Target, a winged helix DNA-binding domain-containing protein from Actinomycetes: MTARVGNAEDGIVQGKGSQGEHPRFALEPTLSHPVRFSIVAALAAVESLPFGDLRDELAVSDSVLSKQIAELETGGLVRAAKSFVGKRPRTTLSLTADGLRRWKRHLEAMRAIVGDA
Starting binder, a 69-residue minibinder: SEEEEFKKQMEIFKEESKEDPIVAELYDILEKFLKKNPGLSPEEKQIVLFQYFMAALVIVRIKRRQEKQ

This is the structural model for those sequences.
């Protein structure tokens, strides 16, 4: 959680359509997709993992997972790093710092919607 | 039946929630959502459950895989 000070900045609506007034407006639109939700949730829980391991546990094809990872990379939530384990090339997936913050914000919004507030 | 399947999956989810704090949070959110929406059809309940339960199973299975390494 951001240690953001709860002063005038938190209570100020800077314009029409501000996302800070209603919990639903703090949801991440890209995480409404079930596969992308599962990817980001997993990466939040274990910090990083090989592409193949995630593919296998999601039970999706390479092409399906590659497409969803590309969406998440374009959105700035996920980083794909290429490396080697021994002589085998490996793609390792992790959340960016921004991705982790947006995941936590998304969960906070979900909790507010179901009645924590 | 769809109702029996839903209950079985909710029990599995509840047990899995003991293994990871994110899984626990997802279970709590889902449980509260269902309590606020008692009129959902069995099909609607399955759709909502699938979204959260899929994520929970992936987390648990990934963690178990990593424990073996």
């Amino acid at each position: 959680m951001t240690a953001r000070v709860g002063n005038a900045e938190d209570g100020i609506v800077q314009g029409k359509g501000s996302q800070g007034e209603h919990p639903r407006f703090a949801l991440e639109p890209t995480l409404s997709h079930p596969v992308r939700f599962s990817i980001v949730a997993a990466l939040a829980a274990v910090e990083s993992l090989p592409f193949g391991d995630l593919r296998d546990e999601l039970a999706v094809s390479d092409s399906v997972l590659s497409k969803q990872i590309a969406e998440l990379e374009t959105g700035g939530l996920v980083r794909a790093a290429k490396s080697f384990v021994g002589k085998r090339p490996r793609t390792t997936l992790s959340l960016t710092a921004d991705g982790l913050r947006r995941w936590k914000r998304h969960l906070e919004a979900m909790r507010a919607i179901v009645g924590d507030a | 039946s769809e109702e029996e399947e839903f209950k079985k999956q909710m029990e599995i989810f509840k047990e899995e929630s003991k293994e990871d704090p994110i899984v626990a949070e997802l279970y709590d959110i889902l449980e509260k959502f269902l309590k606020k929406n008692p009129g959902l059809s069995p099909e609607e309940k399955q759709i909502v459950l699938f979204q959260y339960f899929m994520a929970a199973l992936v987390i648990v299975r990934i963690k178990r895989r990593q424990e073996k390494q």

The site on the target is a mostly greasy surface with charged edges. One helix offers Phe37, Ser38, Ala41, Ala44 and Ala45; the loop after it adds Val46, Ser48 and Leu49; an acidic stretch follows with Asp53, Asp56 and Glu57. A late helix contributes Trp103, Leu107, Met110, Arg111 and Val114. The binder meets this surface with its second and third helices. In the starting model, Ile22, Leu26, Ile29 and Phe33 of helix 2 and Tyr52, Ala55, Val58, Ile59 and Ile62 of helix 3 supply most of the nonpolar contact. Around them, the binder's Glu25 pairs with the target's Arg111, its Lys32 with Asp116, and its Arg65 with Asp53 and Glu57. Structures and outcomes alike are computed, not measured: a model predicts each complex and judges its interface. Each candidate is compared with the running best, which at the outset is the starting design.

The first candidate carries glutamate 25 to tyrosine and aspartate 28 to alanine, both in helix 2. Placed in the running best, the pair is predicted to shift binding to the target strongly and unfavorably, and it is set aside. Glu25 lies along Leu107 and forms a salt bridge with the target's Arg111, whereas Asp28 has no lasting contact with the target. The model cannot place the new side chains reliably, so there are no new contacts to compare. A likely contributor is the loss of negative charge opposite Arg111, since tyrosine cannot replace it, but the two changes are not separated.

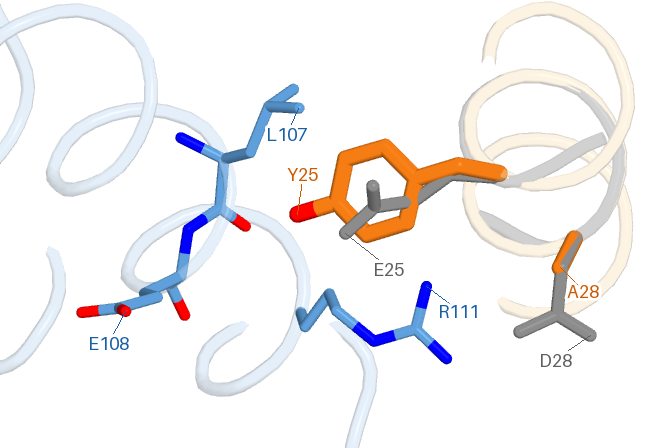
Glutamate 25 to tyrosine and aspartate 28 to alanine, laid onto the earlier design's pose, with the old side chains in gray, the new ones in orange and the target's Leu107, Glu108 and Arg111 in blue. Dashes in these pictures mark polar contacts in a single prediction; the text counts only contacts that most of the models share.

The next candidate combines aspartate 20 to asparagine, in a loop, with lysine 36 to serine, near the end of helix 2. After these changes, the predicted affinity for the target is much lower, and the running best stands. Asp20 only grazes the target's Ala45, while the long side chain of Lys36 lies against Val114. The variant's interface is not modelled with confidence. Serine is too short to cover what lysine covers, which may be part of the reason, though the change at 20 cannot be excluded.

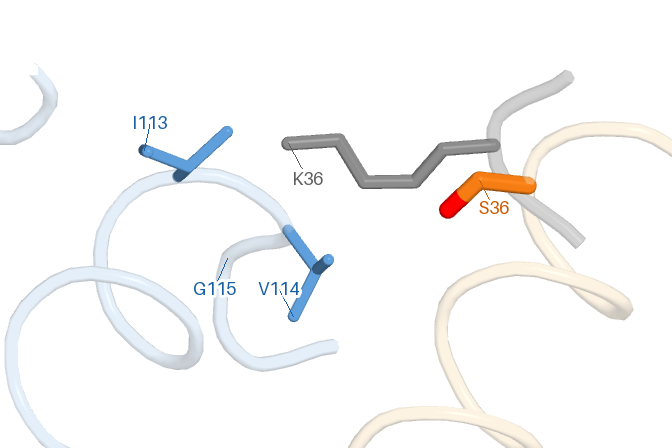
Lysine 36 to serine beside the target's Ile113, Val114 and Gly115.

Another candidate changes leucine 26 to proline in helix 2 and arginine 61 to valine in helix 3. When the two are introduced into the running best, predicted binding to the target is severely weakened, and neither is kept. Leu26 sits on the target's Phe37, and Arg61 lies along Glu57. Again the model gives no dependable placement for the variant. Proline disrupts helices, so a disturbed helix 2 is a plausible inference; how much the loss of arginine adds is unknown.

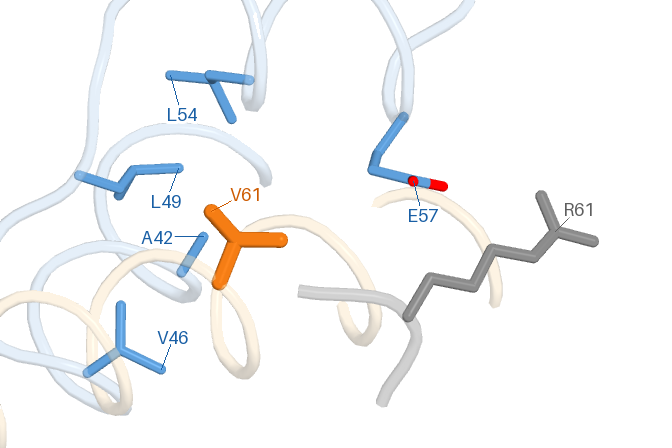
Arginine 61 to valine, laid onto the earlier design's pose, near the target's Ala42, Val46, Leu49, Leu54 and Glu57.

Isoleucine 62 to valine is a single change in helix 3. The variant is predicted to gain affinity for the target, and it becomes the running best. Ile62 reaches Val46, Leu49, Asp53 and Glu57; Val62 keeps only Leu49 and Glu57. Contacts from Tyr52 to Phe37 and from Val58 to Glu57 also drop out of the model. The contact list therefore shrinks while the prediction improves, and the contacts do not explain why. A smaller nonpolar side chain evidently suffices here in the model.

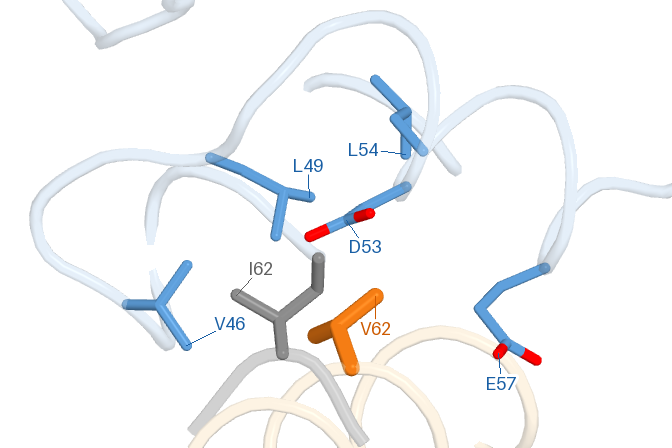
Isoleucine 62 to valine near the target's Val46, Leu49, Asp53, Leu54 and Glu57.

Alanine 55 to threonine, in the middle of helix 3, comes next. Placed in the running best, it is predicted to shift binding to the target unfavorably, and by a large margin, so alanine stays. Ala55 rests on the target's Phe37 and Ser38. Thr55 keeps both contacts and adds a hydrogen bond to Ser38, while Tyr52 regains Phe37 and Val58 regains Glu57. On contacts alone this looks like a gain, so they do not account for the result. The added bulk of threonine may be unwelcome, but that is only an inference.

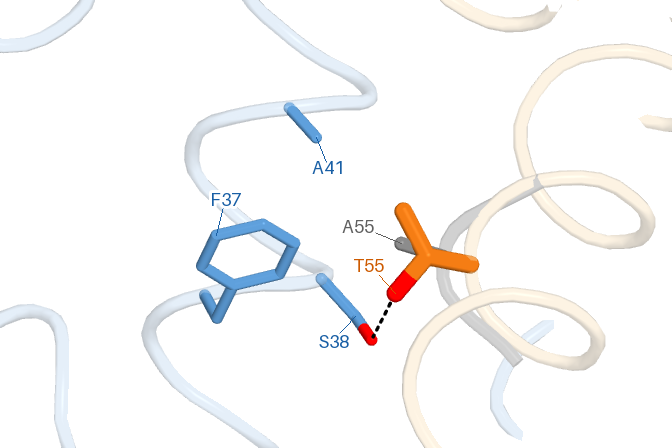
Alanine 55 to threonine near the target's Phe37, Ser38 and Ala41.

The following candidate pairs phenylalanine 33 to histidine, in helix 2, with isoleucine 59 to alanine, in helix 3. After these changes, the affinity for the target is predicted to be far lower, and the running best is unchanged. Phe33 covers the target's Val114, and Ile59 fills the space over Ala41 and Ala45. No trustworthy placement emerges for the replacements. Both changes remove nonpolar surface, which probably hurts at a site this greasy, but the share belonging to each is unresolved.

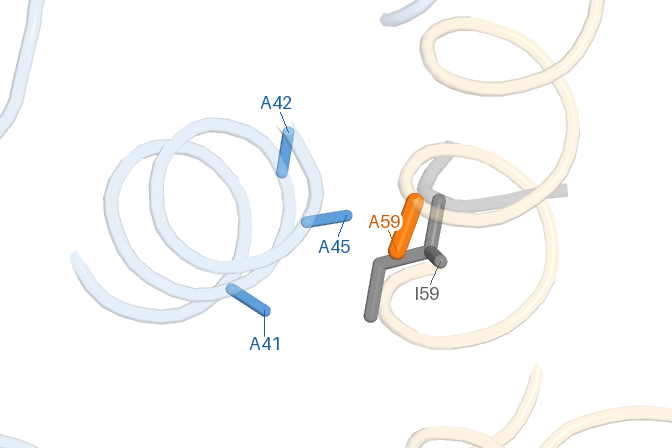
Isoleucine 59 to alanine near the target's Ala41, Ala42 and Ala45.

Valine 58 to alanine trims a helix 3 side chain. When it is introduced into the running best, predicted binding to the target is left essentially unchanged, and the change is not carried forward. Val58 sits on the target's Leu58; Ala58 has only marginal contact with Ser38, Ala42 and Leu58. Ile22 also loses Ala44 and Ala45. In exchange, Lys36 reaches Ala117, Gln51 reaches Pro34, and the side chain of Arg61 hydrogen-bonds to the backbone of Glu57. These gains may offset the losses.

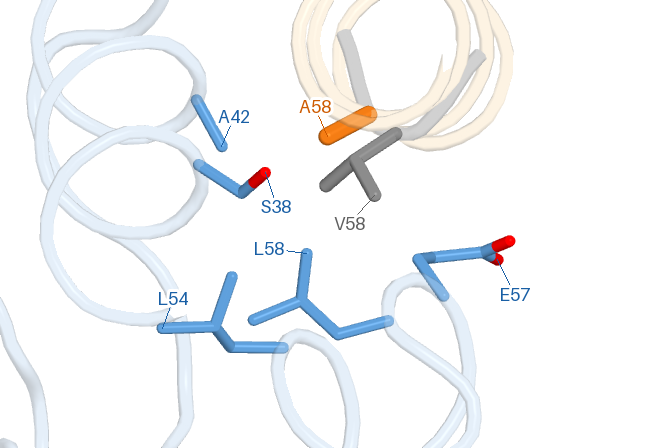
Valine 58 to alanine near the target's Ser38, Ala42, Leu54, Glu57 and Leu58.

Two helix 3 changes then arrive together: glutamine 51 to threonine and lysine 68 to leucine. The variant is predicted to gain affinity for the target, and both changes enter the running best. Gln51 has only slight contact with Pro34 and Phe37, whereas Thr51 settles against both. Residue 68 has no lasting contact with the target before or after. In helix 2, Leu26 now meets Trp103 and Leu107, and Ile29 meets Leu107, while Ile22 gives up Ala44 and Tyr52 gives up Met110. The firmer contact at 51 is a reasonable partial explanation, but the pair was not split, so leucine 68 may also matter.

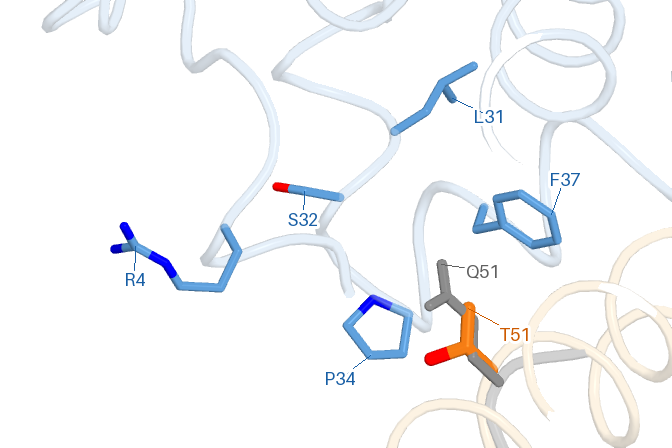
Glutamine 51 to threonine near the target's Arg4, Leu31, Ser32, Pro34 and Phe37.

The next pair lies away from the interface: phenylalanine 13 to leucine in helix 1 and aspartate 28 to glutamate in helix 2. Placed in the running best, it is predicted to shift binding to the target strongly and unfavorably, and it is rejected. None of the side chains involved, old or new, holds a contact with the target. Elsewhere, Leu26 loses Trp103 and Leu107, while Ile22 regains Ala44 and Tyr52 regains Met110. This exchange does not clearly explain so large a drop. An effect on the binder's own packing is possible, because leucine is smaller than phenylalanine, but the contacts cannot show it.

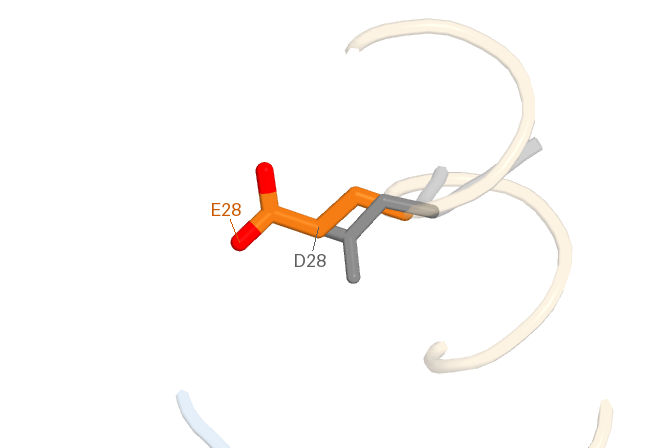
Aspartate 28 to glutamate, with no target residue close enough to be drawn.

Arginine 65 to tyrosine tests a charged position in helix 3. After this change, the affinity for the target is predicted to be lower, and arginine is retained. Arg65 lies against the target's Asp53 and forms salt bridges with Asp53 and Glu57. Tyr65 still touches Asp53, but both salt bridges are gone. The likely reason is charge: tyrosine offers an aromatic ring where two acidic residues favor a positive partner.

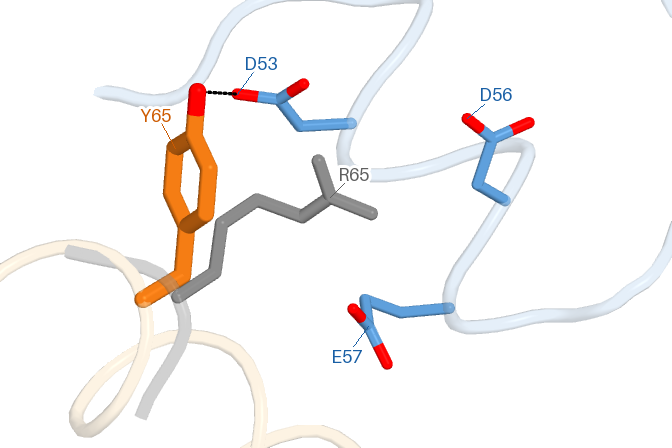
Arginine 65 to tyrosine near the target's Asp53, Asp56 and Glu57.

Tyrosine 52 to valine, also in helix 3, is tried alone. When it is introduced into the running best, predicted binding to the target is greatly weakened, and tyrosine remains. Tyr52 rests on the target's Phe37; Val52 makes no lasting contact. Leu26 loses Trp103 and Leu107, and Ile29 loses Leu107, with only a contact from Ile22 to Ala44 in return. Valine is nonpolar too, so the inference is that size, and perhaps aromaticity, matters next to Phe37.

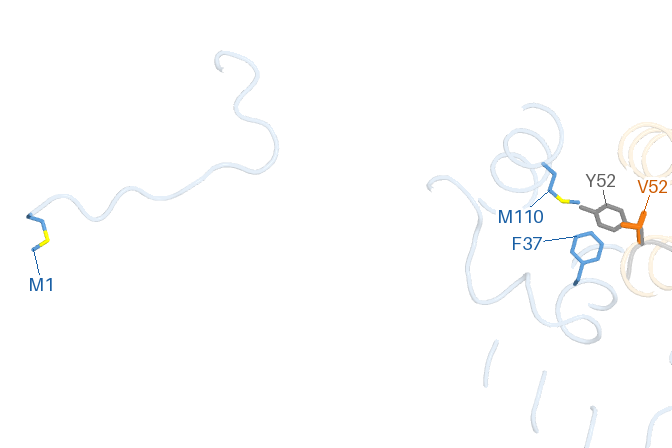
Tyrosine 52 to valine near the target's Met1, Phe37 and Met110.

Position 52 changes again in the next candidate, as tyrosine 52 to asparagine, joined by methionine 54 to glutamine. The variant is predicted to lose much of its affinity for the target, and the running best is kept. Tyr52 supplies the contact with Phe37, while Met54 only skims Ser38. The new side chains have no reliable modelled position. Asparagine is small and polar, a poor substitute for an aromatic ring against Phe37, which fits the result with valine. Any contribution from glutamine 54 is not isolated.

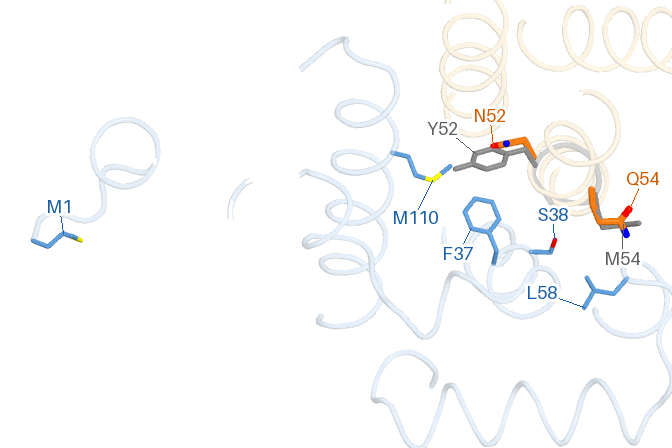
Methionine 54 to glutamine and tyrosine 52 to asparagine near the target's Met1, Phe37, Ser38, Leu58 and Met110.

Serine 41 to proline, in a loop, and phenylalanine 50 to aspartate, at the start of helix 3, form another pair. Placed in the running best, they are predicted to leave binding to the target about where it was, and they are not adopted. Residue 41 is out of lasting contact in both versions. Phe50 sits on the target's Pro34, and Asp50 does not. Leu26 and Ile29 also lose their contacts with Trp103 and Leu107, while Ile22 gains Ala44 and Tyr52 gains Met110. The lost contact with Pro34 therefore seems to cost little overall, although the proline could be masking an effect.

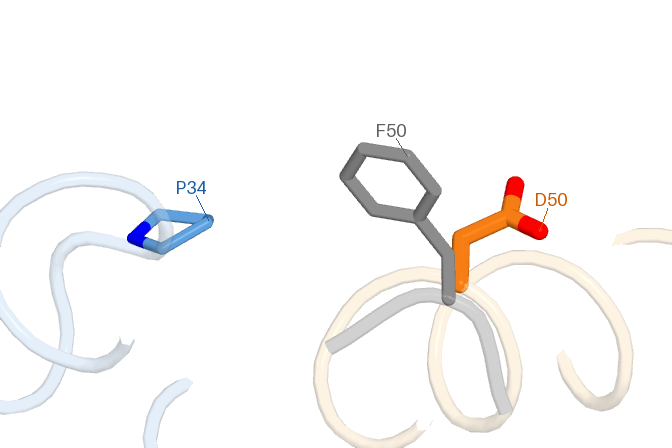
Phenylalanine 50 to aspartate near the target's Pro34.

Phenylalanine 50 to aspartate returns, now with methionine 54 to asparagine. After these changes, the affinity for the target is predicted to be higher, and both join the running best. Contact with Pro34 disappears again, and Asn54 grazes Ser38 much as Met54 does. Ile22 gains Ala44, while a hydrogen bond from the backbone of Ala55 to Ser38 is lost. The contacts give no clear reason for the gain. Two nonpolar side chains with little role at the interface become polar, which may suit exposed positions, but the credit cannot be divided.

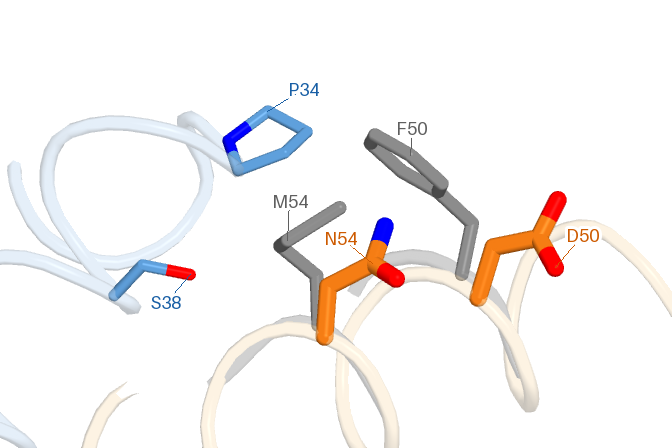
Methionine 54 to asparagine and phenylalanine 50 to aspartate near the target's Pro34 and Ser38.

Tyrosine 52 to isoleucine and valine 58 to serine are introduced together in helix 3. With both in the running best, predicted binding to the target is weakened, and neither is kept. Ile52 still meets Phe37, as Tyr52 does. Val58 covers Glu57 and Leu58, but Ser58 instead hydrogen-bonds through its side chain to the backbone of Ser38. Ile22 moves from Ala44 and Ala45 to Leu107, Leu26 loses Trp103, Val62 picks up Ala42, and the backbone of Ala55 bonds to Ser38. A polar serine in place of valine beside Leu58 may contribute, as may the missing aromatic ring at 52.

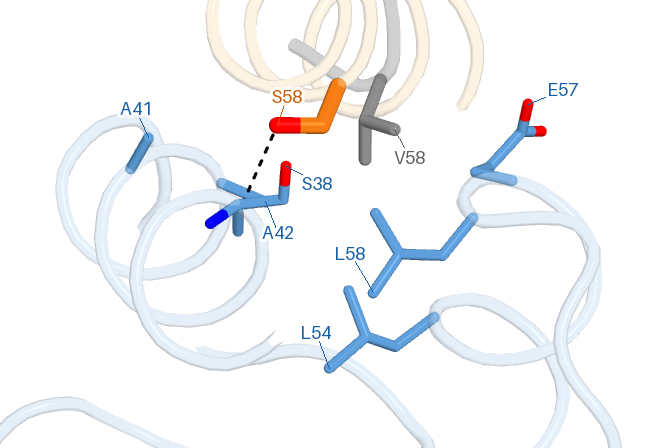
Valine 58 to serine near the target's Ser38, Ala41, Ala42, Leu54, Glu57 and Leu58.

Aspartate 28 to glutamate is then tried by itself. The variant is predicted to keep the affinity of the running best, and it is not carried forward. Neither side chain has a lasting contact with the target, and both are negatively charged, so a neutral result is unsurprising. It also hints that phenylalanine 13 to leucine accounts for most of the earlier loss in that pair, though the background differs by the changes at 50 and 54.

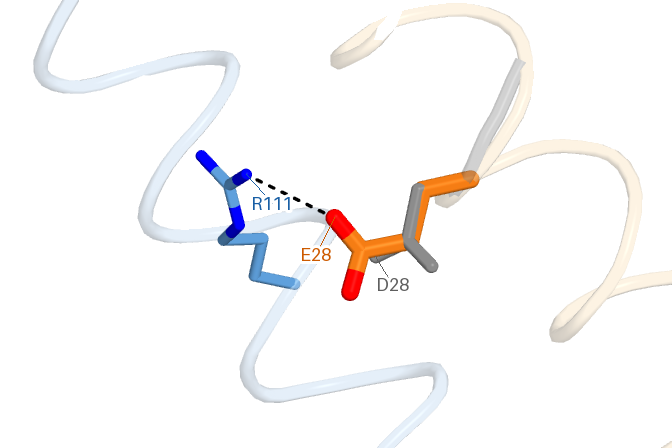
Aspartate 28 to glutamate near the target's Arg111.

The overall best design carries threonine 51, leucine 68, valine 62, aspartate 50 and asparagine 54, and its predicted binding is far better than that of the start: SEEEEFKKQMEIFKEESKEDPIVAELYDILEKFLKKNPGLSPEEKQIVLDTYFNAALVIVRVKRRQELQ

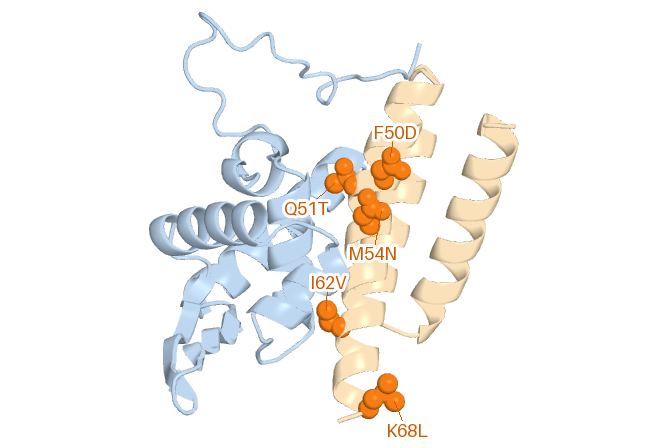
The whole final complex, with the target in pale blue, the binder in pale orange and the side chains that differ from the start as orange spheres.

What this target wants, as far as the predictions go, is a nonpolar core framed by matched charges. In helix 2, Ile22, Leu26, Ile29 and Phe33 cover the alanines, Phe37, Trp103, Leu107, Met110 and Val114. In helix 3, Ile59 covers Ala41 and Ala45. The predictions favor keeping these side chains nonpolar, though the evidence at 26, 33 and 59 comes from paired changes, and 22 and 29 were never altered.

Position 52 favors tyrosine against Phe37: valine alone fares far worse, and asparagine and isoleucine both appear in losing pairs. Position 55 favors small alanine over threonine, even though threonine gains a hydrogen bond. Position 62 favors valine over isoleucine, a reminder that more contact is not always better. Position 58 tolerates alanine, while serine there belongs to a losing pair.

At the charged edges, arginine 65 suits Asp53 and Glu57, and losing its charge is costly in the model. Glutamate 25 opposite Arg111, arginine 61 beside Glu57 and lysine 36 by Val114 also look worth keeping, with the caution that each was tested only alongside another change. Threonine 51, aspartate 50 and asparagine 54 are compatible with the best predicted binding, but their separate effects are unknown. The predictions advise against proline within helix 2, against stripping bulk or charge from the central contacts, and against judging a change by its contact count alone.